Student: How does the starting minibinder sit on its target, a DUF5753 domain-containing protein from Pseudonocardiaceae?

Target: MPGLVQAADYARHVFSSAAALQQVPHDTDAAVQVRLERQHALYDSAKHVELLIAESALRYFACPPQTMVAQLDRLIALCGLATVRFGIIPLNTRLPHIPASGFWIIGDTVFVETINTEINTGDPDDVALCNRLADSLWQAAIEGDDARRLLVQISRDFAQLPDPPRTKD

Starting design: MRRLDRFIPRFLRRARQGELMNDLLDGDAPHVVVVAEPPGDLATSFDESIAFVRRNPDEVRAYLRRRRR

Modelled complex:
């Protein structure tokens, strides 16, 4: 689930899980605030935001079922914004290229984050490569009503699940 | 008393990445592309690191003074 579309409760689970793994000083509520501040970009009428999400990222059981349902409902609402082009890569889709990671392209800069490092590049060849990869993935994506129906189905699938056991319980 | 010092360099590096991302989003760049692959949730370390720097300005400033010679 991309941070640009995360509801506060979803983001809280993401930051709490990451902090537990990394064993570093953290403040989950402050990190959630930083994430929510960035989401103003979705409402900037001068922006064209492409959100291309693998179905597996939407189905990753990161939160209790009710938090997942609320998150998917938020995503359905955000996909109606004029600034947003939304697509899903379905699970059963054969891809022409296997993406090594998720990434952001903002103007002429690419960002990639891994478990242990982060990269940005303004090299025109790197940016062109990432744009070609994104364009290839878009050809495999579902959009519009097909993507909306899949989001509704994923939300229903979570709504039928019992709460998973908590790690501290 | 220097427990935070081992973390500060990494937090500063990651906060700089997140602030660059924010500056680009606030600027004139018209196109934003986000490709999310599992389990990918980009900028998680950026947001934690920005939050750390905002909440610990004195510790960060003291560290930076110790680096300068």
């Amino acid at each position: 689930m991309p941070g640009l579309v995360q509801a506060a409760d979803y983001a809280r689970h993401v930051f709490s899980s990451a902090a537990a793994l990394q064993q570093v000083p953290h403040d989950t509520d402050a990190a959630v605030q930083v994430r929510l501040e960035r989401q103003h970009a979705l409402y900037d009428s001068a922006k064209h935001v492409e959100l291309l999400i693998a179905e597996s990222a939407l189905r990753y059981f990161a939160c209790p079922p009710q938090t997942m349902v609320a998150q998917l409902d938020r995503l359905i609402a955000l996909c109606g914004l004029a600034t947003v082009r939304f697509g899903i890569i379905p699970l059963n889709t054969r891809l022409p290229h296997i993406p090594a990671s998720g990434f952001w392209i903002i103007g002429d800069t690419v960002f990639v984050e891994t478990i242990n490092t982060e990269i940005n590049t303004g090299d025109p060849d790197d940016v062109a490569l990432c744009n070609r990869l994104a364009d290839s993935l878009w050809q495999a994506a579902i959009e519009g009503d097909d993507a909306r129906r899949l989001l509704v189905q994923i939300s229903r699938d979570f709504a039928q699940l019992p709460d998973p056991p908590r790690t501290k319980d | 008393m220097r427990r935070l010092d081992r973390f500060i360099p990494r937090f500063l590096r990651r906060a700089r990445q997140g602030e660059l991302m924010n500056d680009l989003l606030d600027g004139d760049a018209p196109h934003v592309v986000v490709v999310a692959e599992p389990p990918g949730d980009l900028a998680t370390s950026f947001d934690e690191s920005i939050a750390f720097v905002r909440r610990n300005p004195d510790e960060v400033r003291a560290y930076l003074r110790r680096r300068r010679r």

Tutor: Binder residues 31 to 36 form a strand that pairs with two target strands, around E50 and I105. The binder's first helix lays L20, M21, L24 and L25 across a patch including target W104, I106 and F111. After the strand, a loop leads into a second helix, which rests against target F15, V34 and R35. All structures and effects on binding here come from computation rather than measurement.

Student: What does trial 1 give with binder changes P30→G, A36→S and L42→P?

Tutor: It is predicted to bind about as well as the start, which remains our reference, the best design so far. G30 and S36 preserve their backbone hydrogen bonds. In the loop, P42 keeps target F103 and W104 but lets go of G102, E113 and R35, with no evident net cost.

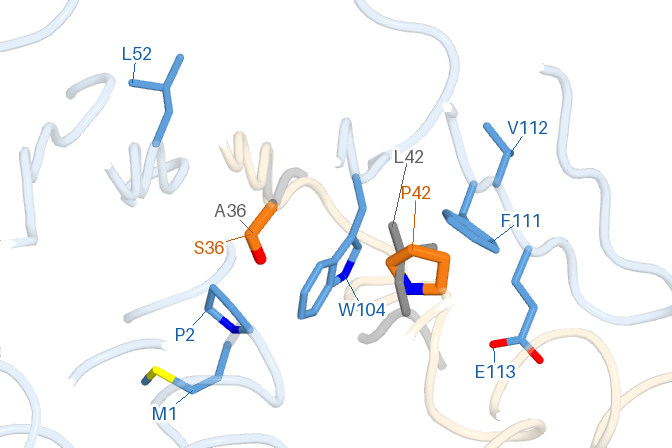
L42→P and A36→S near target W104 and P2, with old side chains gray, new ones orange and target residues blue. These views use one predicted model apiece and draw its polar contacts as dashes; the text goes by what most predictions agree on, which may be fewer bonds.

Student: Trial 2 tries L20→R, V32→Q, D47→G and A51→P. What happens?

Tutor: This variant is predicted to bind worse, and its placement is uncertain. In the reference, L20 and V32 meet hydrophobic target residues, and D47 forms salt bridges with target R35 and R38. Losing those could hurt, as could putting glycine and proline into a helix.

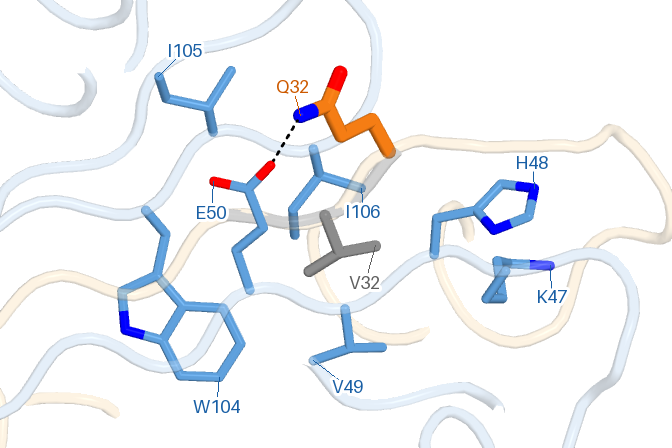
V32→Q beside target V49 and I106.

Student: And trial 3, with V35→W, A36→L and E37→Y?

Tutor: Predicted binding is essentially unchanged. On the strand, W35 reaches beyond target L52 and F103 to residues including I89 and L137, while L36 adds target M1 and A57. Y37 loses target S101. Covering more surface brings no clear benefit here.

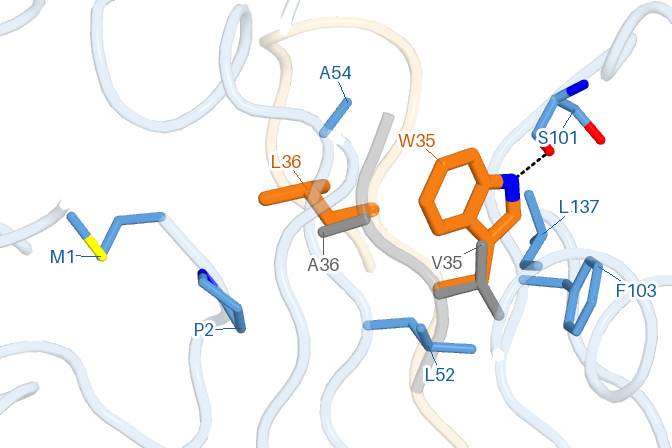
V35→W and A36→L among target M1, L52, F103 and L137.

Student: How do L20→P, V34→I, E48→H and F52→W fare in trial 4?

Tutor: The design is predicted to bind far worse. No reliable arrangement emerges, so its contacts are unknown. One suspect is proline, which may disrupt the first helix where L20 meets target F111, but no change is tested alone.

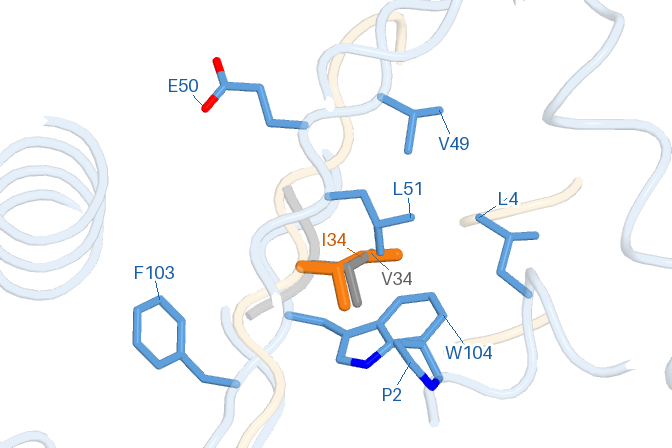
V34→I near target P2, L51 and W104.

Student: Trial 5 combines F7→R, G27→Q, V34→L and E48→W. What is the result?

Tutor: It is predicted to bind much like the reference. R7 trades contact with target P25 for hydrogen bonds to the backbone of Q22 and Q23. The strand's L34 adds target L4, and W48 stays on target F15 while exchanging A31 for V24.

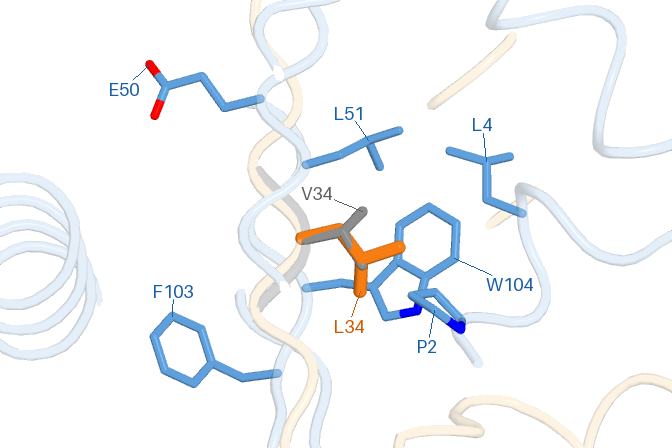
V34→L beside target P2, L4, L51 and W104.

Student: What about P30→S, V35→R, E37→Y and L42→F in trial 6?

Tutor: Again, predicted binding stays level. Arginine at 35 still lies against target L52 and F103, perhaps using the hydrocarbon part of its side chain. F42 retains leucine's packing partners but loses the backbone hydrogen bond to target R35.

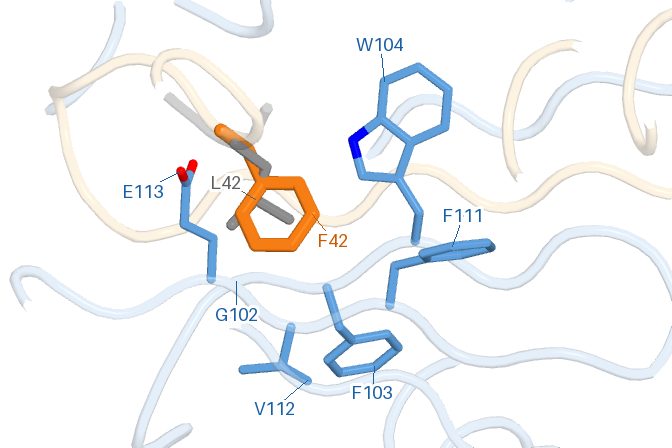
L42→F near target F103, W104 and E113.

Student: Where does trial 7 land with L25→K, S45→Q and A51→K?

Tutor: It is predicted to bind far worse, with no dependable placement. In the reference, L25 nestles against target R38, A41 and I106, and A51 against target A30 and A31. Long, charged lysines may suit neither site, and Q45 may disturb the serine's hydrogen bond to target E113.

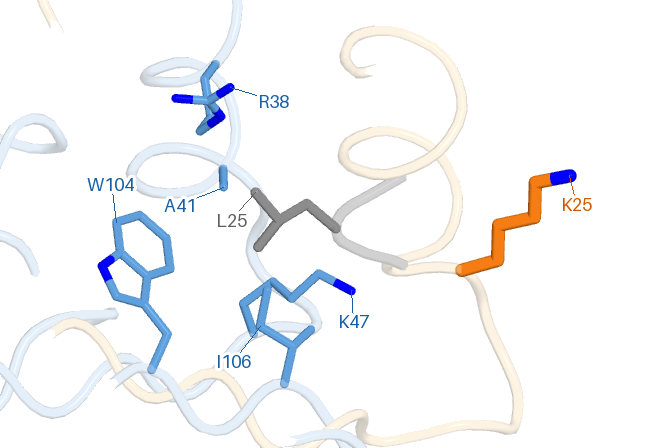
L25→K, overlaid on the reference's pose, near target R38, A41 and I106.

Student: Trial 8 brings L4→F, L25→E, A29→W and E37→K. How does it compare?

Tutor: This one too is predicted to bind far worse and cannot be positioned with confidence. Both charges at binder position 25 now accompany large losses, suggesting that the patch around target I106 needs a nonpolar partner, though the other changes may contribute.

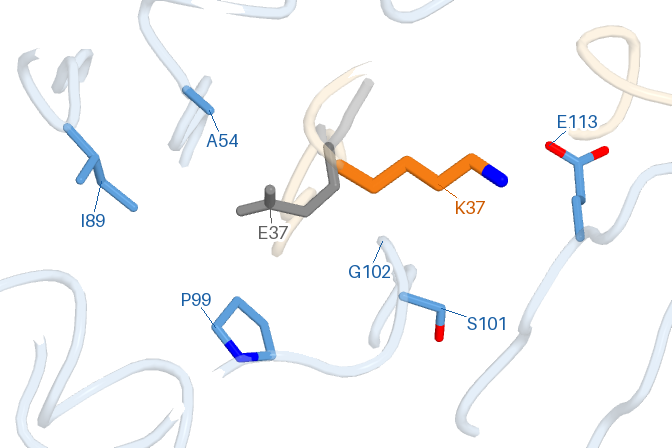
E37→K near target P99, S101 and G102.

Student: What comes of H31→S, V33→F, E37→I and T44→W in trial 9?

Tutor: Little difference in binding is predicted, so the start is still the reference. F33 extends from target E50 and I105 to residues including A134 and W138. Meanwhile, S31 loses target H48, and W44 leaves target F15 and E113 for A18 and Q22. Gains and losses may cancel.

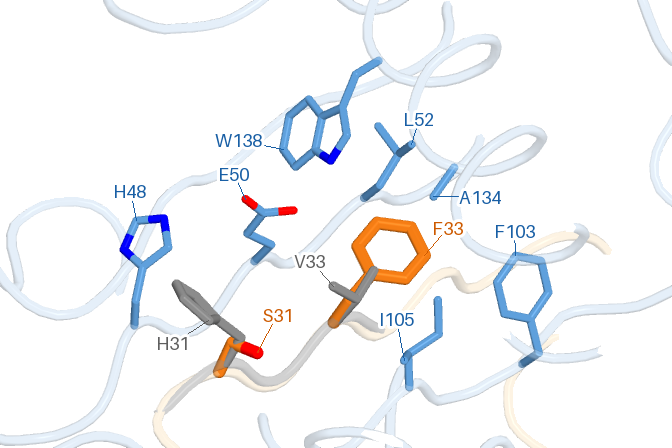
V33→F and H31→S among target H48, I105, A134 and W138.

Student: And E37→D, P38→D and E48→M in trial 10?

Tutor: This design is predicted to bind far better and becomes the reference, carrying all three changes forward. In the loop, D37 gains a hydrogen bond to the backbone of target G102, and D38 pairs its backbone with target M1. Neighboring binder residues gain bonds to target Y10 and Q6, although D41 loses its links to target Q6 and R35. In the second helix, M48 covers target F15, A18 and A19, where glutamate meets F15 and A31. Flexible, nonpolar methionine plausibly suits that patch, but its effect cannot be separated from the loop's.

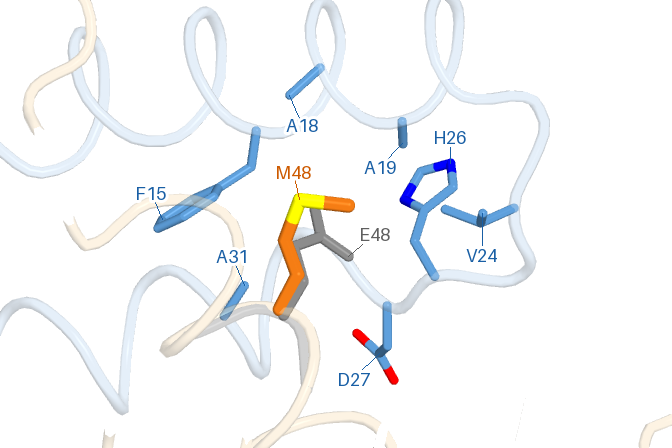
E48→M beside target F15, A18 and A19.

Student: Trial 11 makes F11→L, L25→V, V32→L and A36→F. What follows?

Tutor: It is predicted to bind worse than the new reference. L11 loses phenylalanine's hold on target V24 and P25, and L32 shifts from target I106 to K47. V25 keeps the same partners, and F36 adds target M1. Poorer hydrophobic packing may explain the decline.

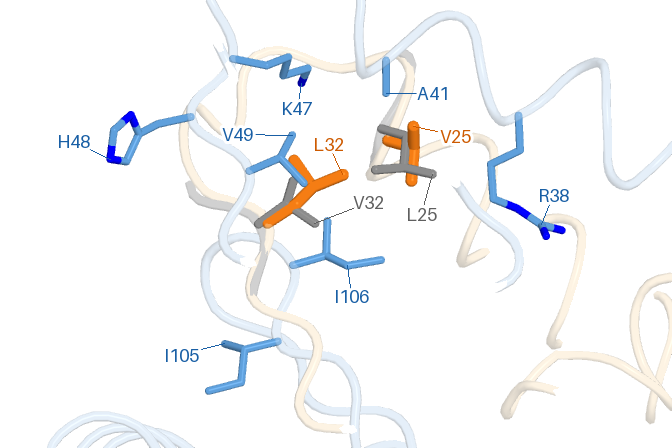
V32→L and L25→V near target R38, K47, V49 and I106.

Student: How about D28→E, V33→L, G40→R and L42→P in trial 12?

Tutor: The result is predicted to bind better, and all four enter the reference. R40 keeps glycine's backbone bonds while adding contact with target V14 and a salt bridge to E113. P42 stays on target W104 and moves from F111, V112 and E113 to G102 and F103. E28 and L33 keep their predecessors' contacts. Since P42 also appears in the neutral first trial, arginine is a tempting explanation, though it is not isolated.

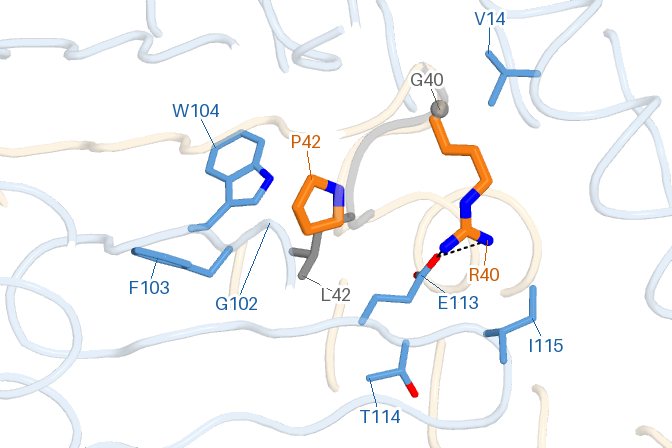
L42→P and G40→R among target V14, F103, W104 and E113.

Student: What do T44→H, S45→H and F46→H do in trial 13?

Tutor: With these, the design is predicted to bind worse. At the start of the second helix, H44 and H45 gain hydrogen bonds to target V14 and Q22, but H46 only grazes target F111 and E118, which phenylalanine rests against. Binder R40 also loses its salt bridge. Those losses may outweigh the new bonds.

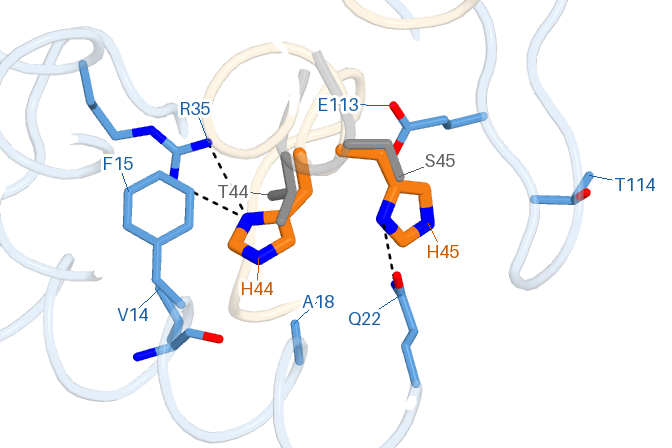
T44→H and S45→H near target V14, Q22 and E113.

Student: Trial 14 has L33→Q, D37→T, P42→N and A51→W. How does that go?

Tutor: It is predicted to bind far worse. T37 loses the bond to target G102, and N42 leaves target G102, F103 and W104 for P2, suggesting an unseated loop. Polar Q33 bonds to target W138, and bulky W51 trades target A31 for H26 and D27. Either could share the blame.

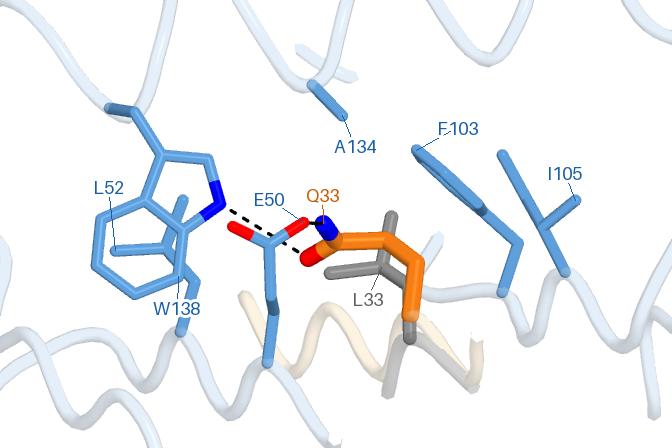
L33→Q beside target I105, A134 and W138.

Student: And trial 15, with R10→L, A36→S, S49→G and R55→K?

Tutor: This combination is predicted to bind better and becomes the reference. At the strand's end, S36 preserves the pairing, touches target I53 and adds a hydrogen bond to the backbone of target M1. K55 keeps the salt bridge to target D27, while L10 and G49 have little or no contact. Binder R14 and Q17 gain bonds to target Q22 and E118. Serine's small, polar side chain may help, but it also appears in the neutral first trial, so any benefit seems to depend on context.

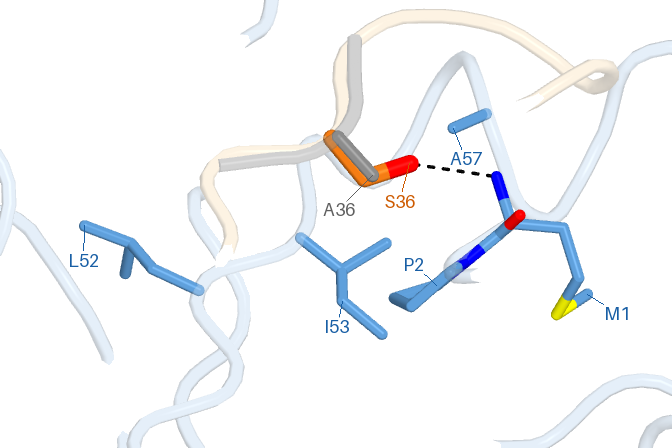
A36→S near target M1, P2 and I53.

Student: What is the outcome of R13→Y, D26→L, L33→M and S36→Y in trial 16?

Tutor: The variant is predicted to bind far worse. In the first helix, Y13 replaces a salt bridge to target E118 with a bond to its backbone, L26 gives up the bond to target H40, and Q17 loses target E118 and I119. Y36 loses the bond to target M1. New packing by L26 and M33 apparently cannot compensate.

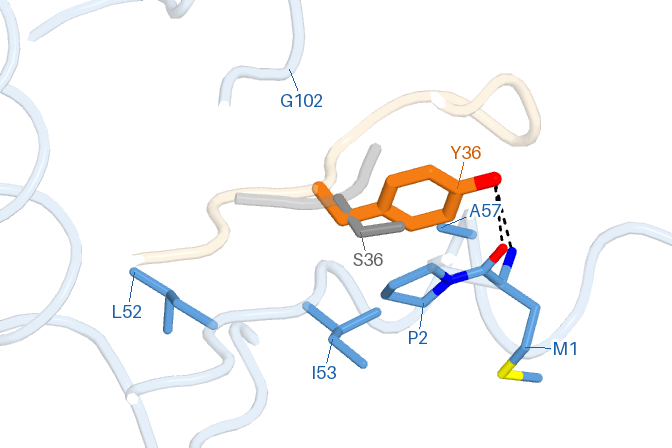
S36→Y beside target M1, P2 and I53.

Student: Trial 17 uses R40→Q, P42→F, M48→F and R54→W. What then?

Tutor: Against the reference, it is predicted to bind far worse. Replacing the arginines removes salt bridges to target E113 and E37. F48 loses target A18 while gaining H26 and A31, and F42 spreads onto target F111. Because F42 is tolerated in trial 6, the lost charge pairs seem likelier causes.

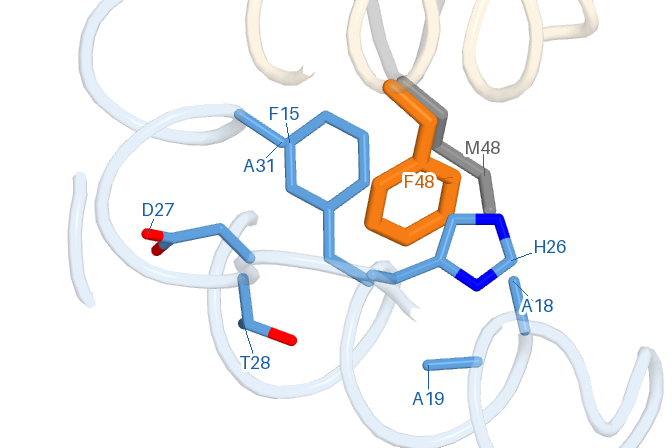
M48→F among target F15, A19, H26 and A31.

Student: How does trial 18 turn out, with R13→I, L25→F and R54→E?

Tutor: It is predicted to bind worse. Salt bridges to target E118 and E37 disappear, and E54 may repel the latter. F25 adds target L4 and A41, but binder G27 and A29 lose their backbone bonds to target K47, perhaps displaced by the larger ring.

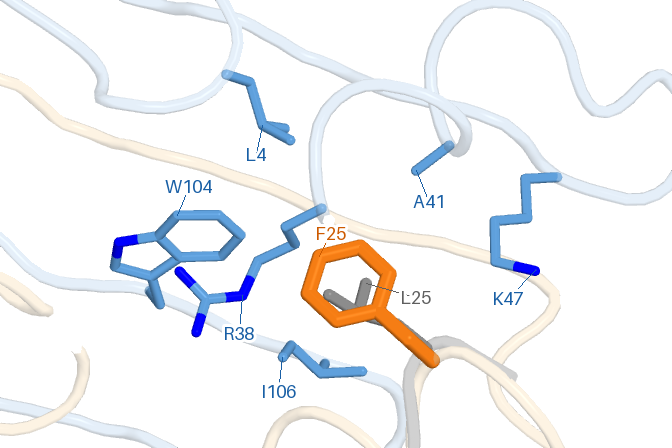
L25→F near target L4, A41, K47 and W104.

Student: Which design is best overall?

Tutor: The one from trial 15, predicted to bind far better than the start. It carries R10→L, D28→E, V33→L, A36→S, E37→D, P38→D, G40→R, L42→P, E48→M, S49→G and R55→K.

Final design: MRRLDRFIPLFLRRARQGELMNDLLDGEAPHVLVVSDDPRDPATSFDMGIAFVRKNPDEVRAYLRRRRR

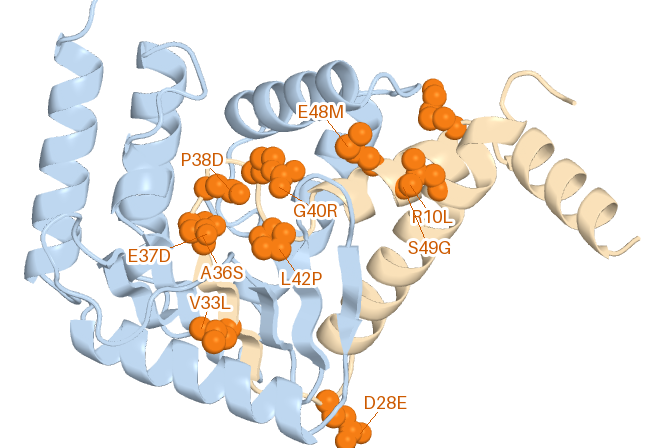
The final complex, with the target pale blue, the binder pale orange and side chains that differ from the start as orange spheres.

Student: So what does this target want from a binder?

Tutor: The predictions favor a paired strand with nonpolar side chains at binder positions 32 to 35 and a small serine at 36, beside a hydrophobic helix face of L20, M21, L24 and L25. In the loop, they favor aspartates at 37 and 38, arginine at 40 facing target E113, and proline at 42. The second helix does best with aromatic F46, acidic D47 between target R35 and R38, flexible M48 on target F15, and small A51. Positive side chains at 13, 54 and 55 match target E118, E37 and D27.

Because the changes come in groups, these preferences are inferences. The predictions argue against charge at binder position 25, proline within the contacting helices, bulk at 51, aromatic rings at 36, and giving up salt bridges merely to touch more surface.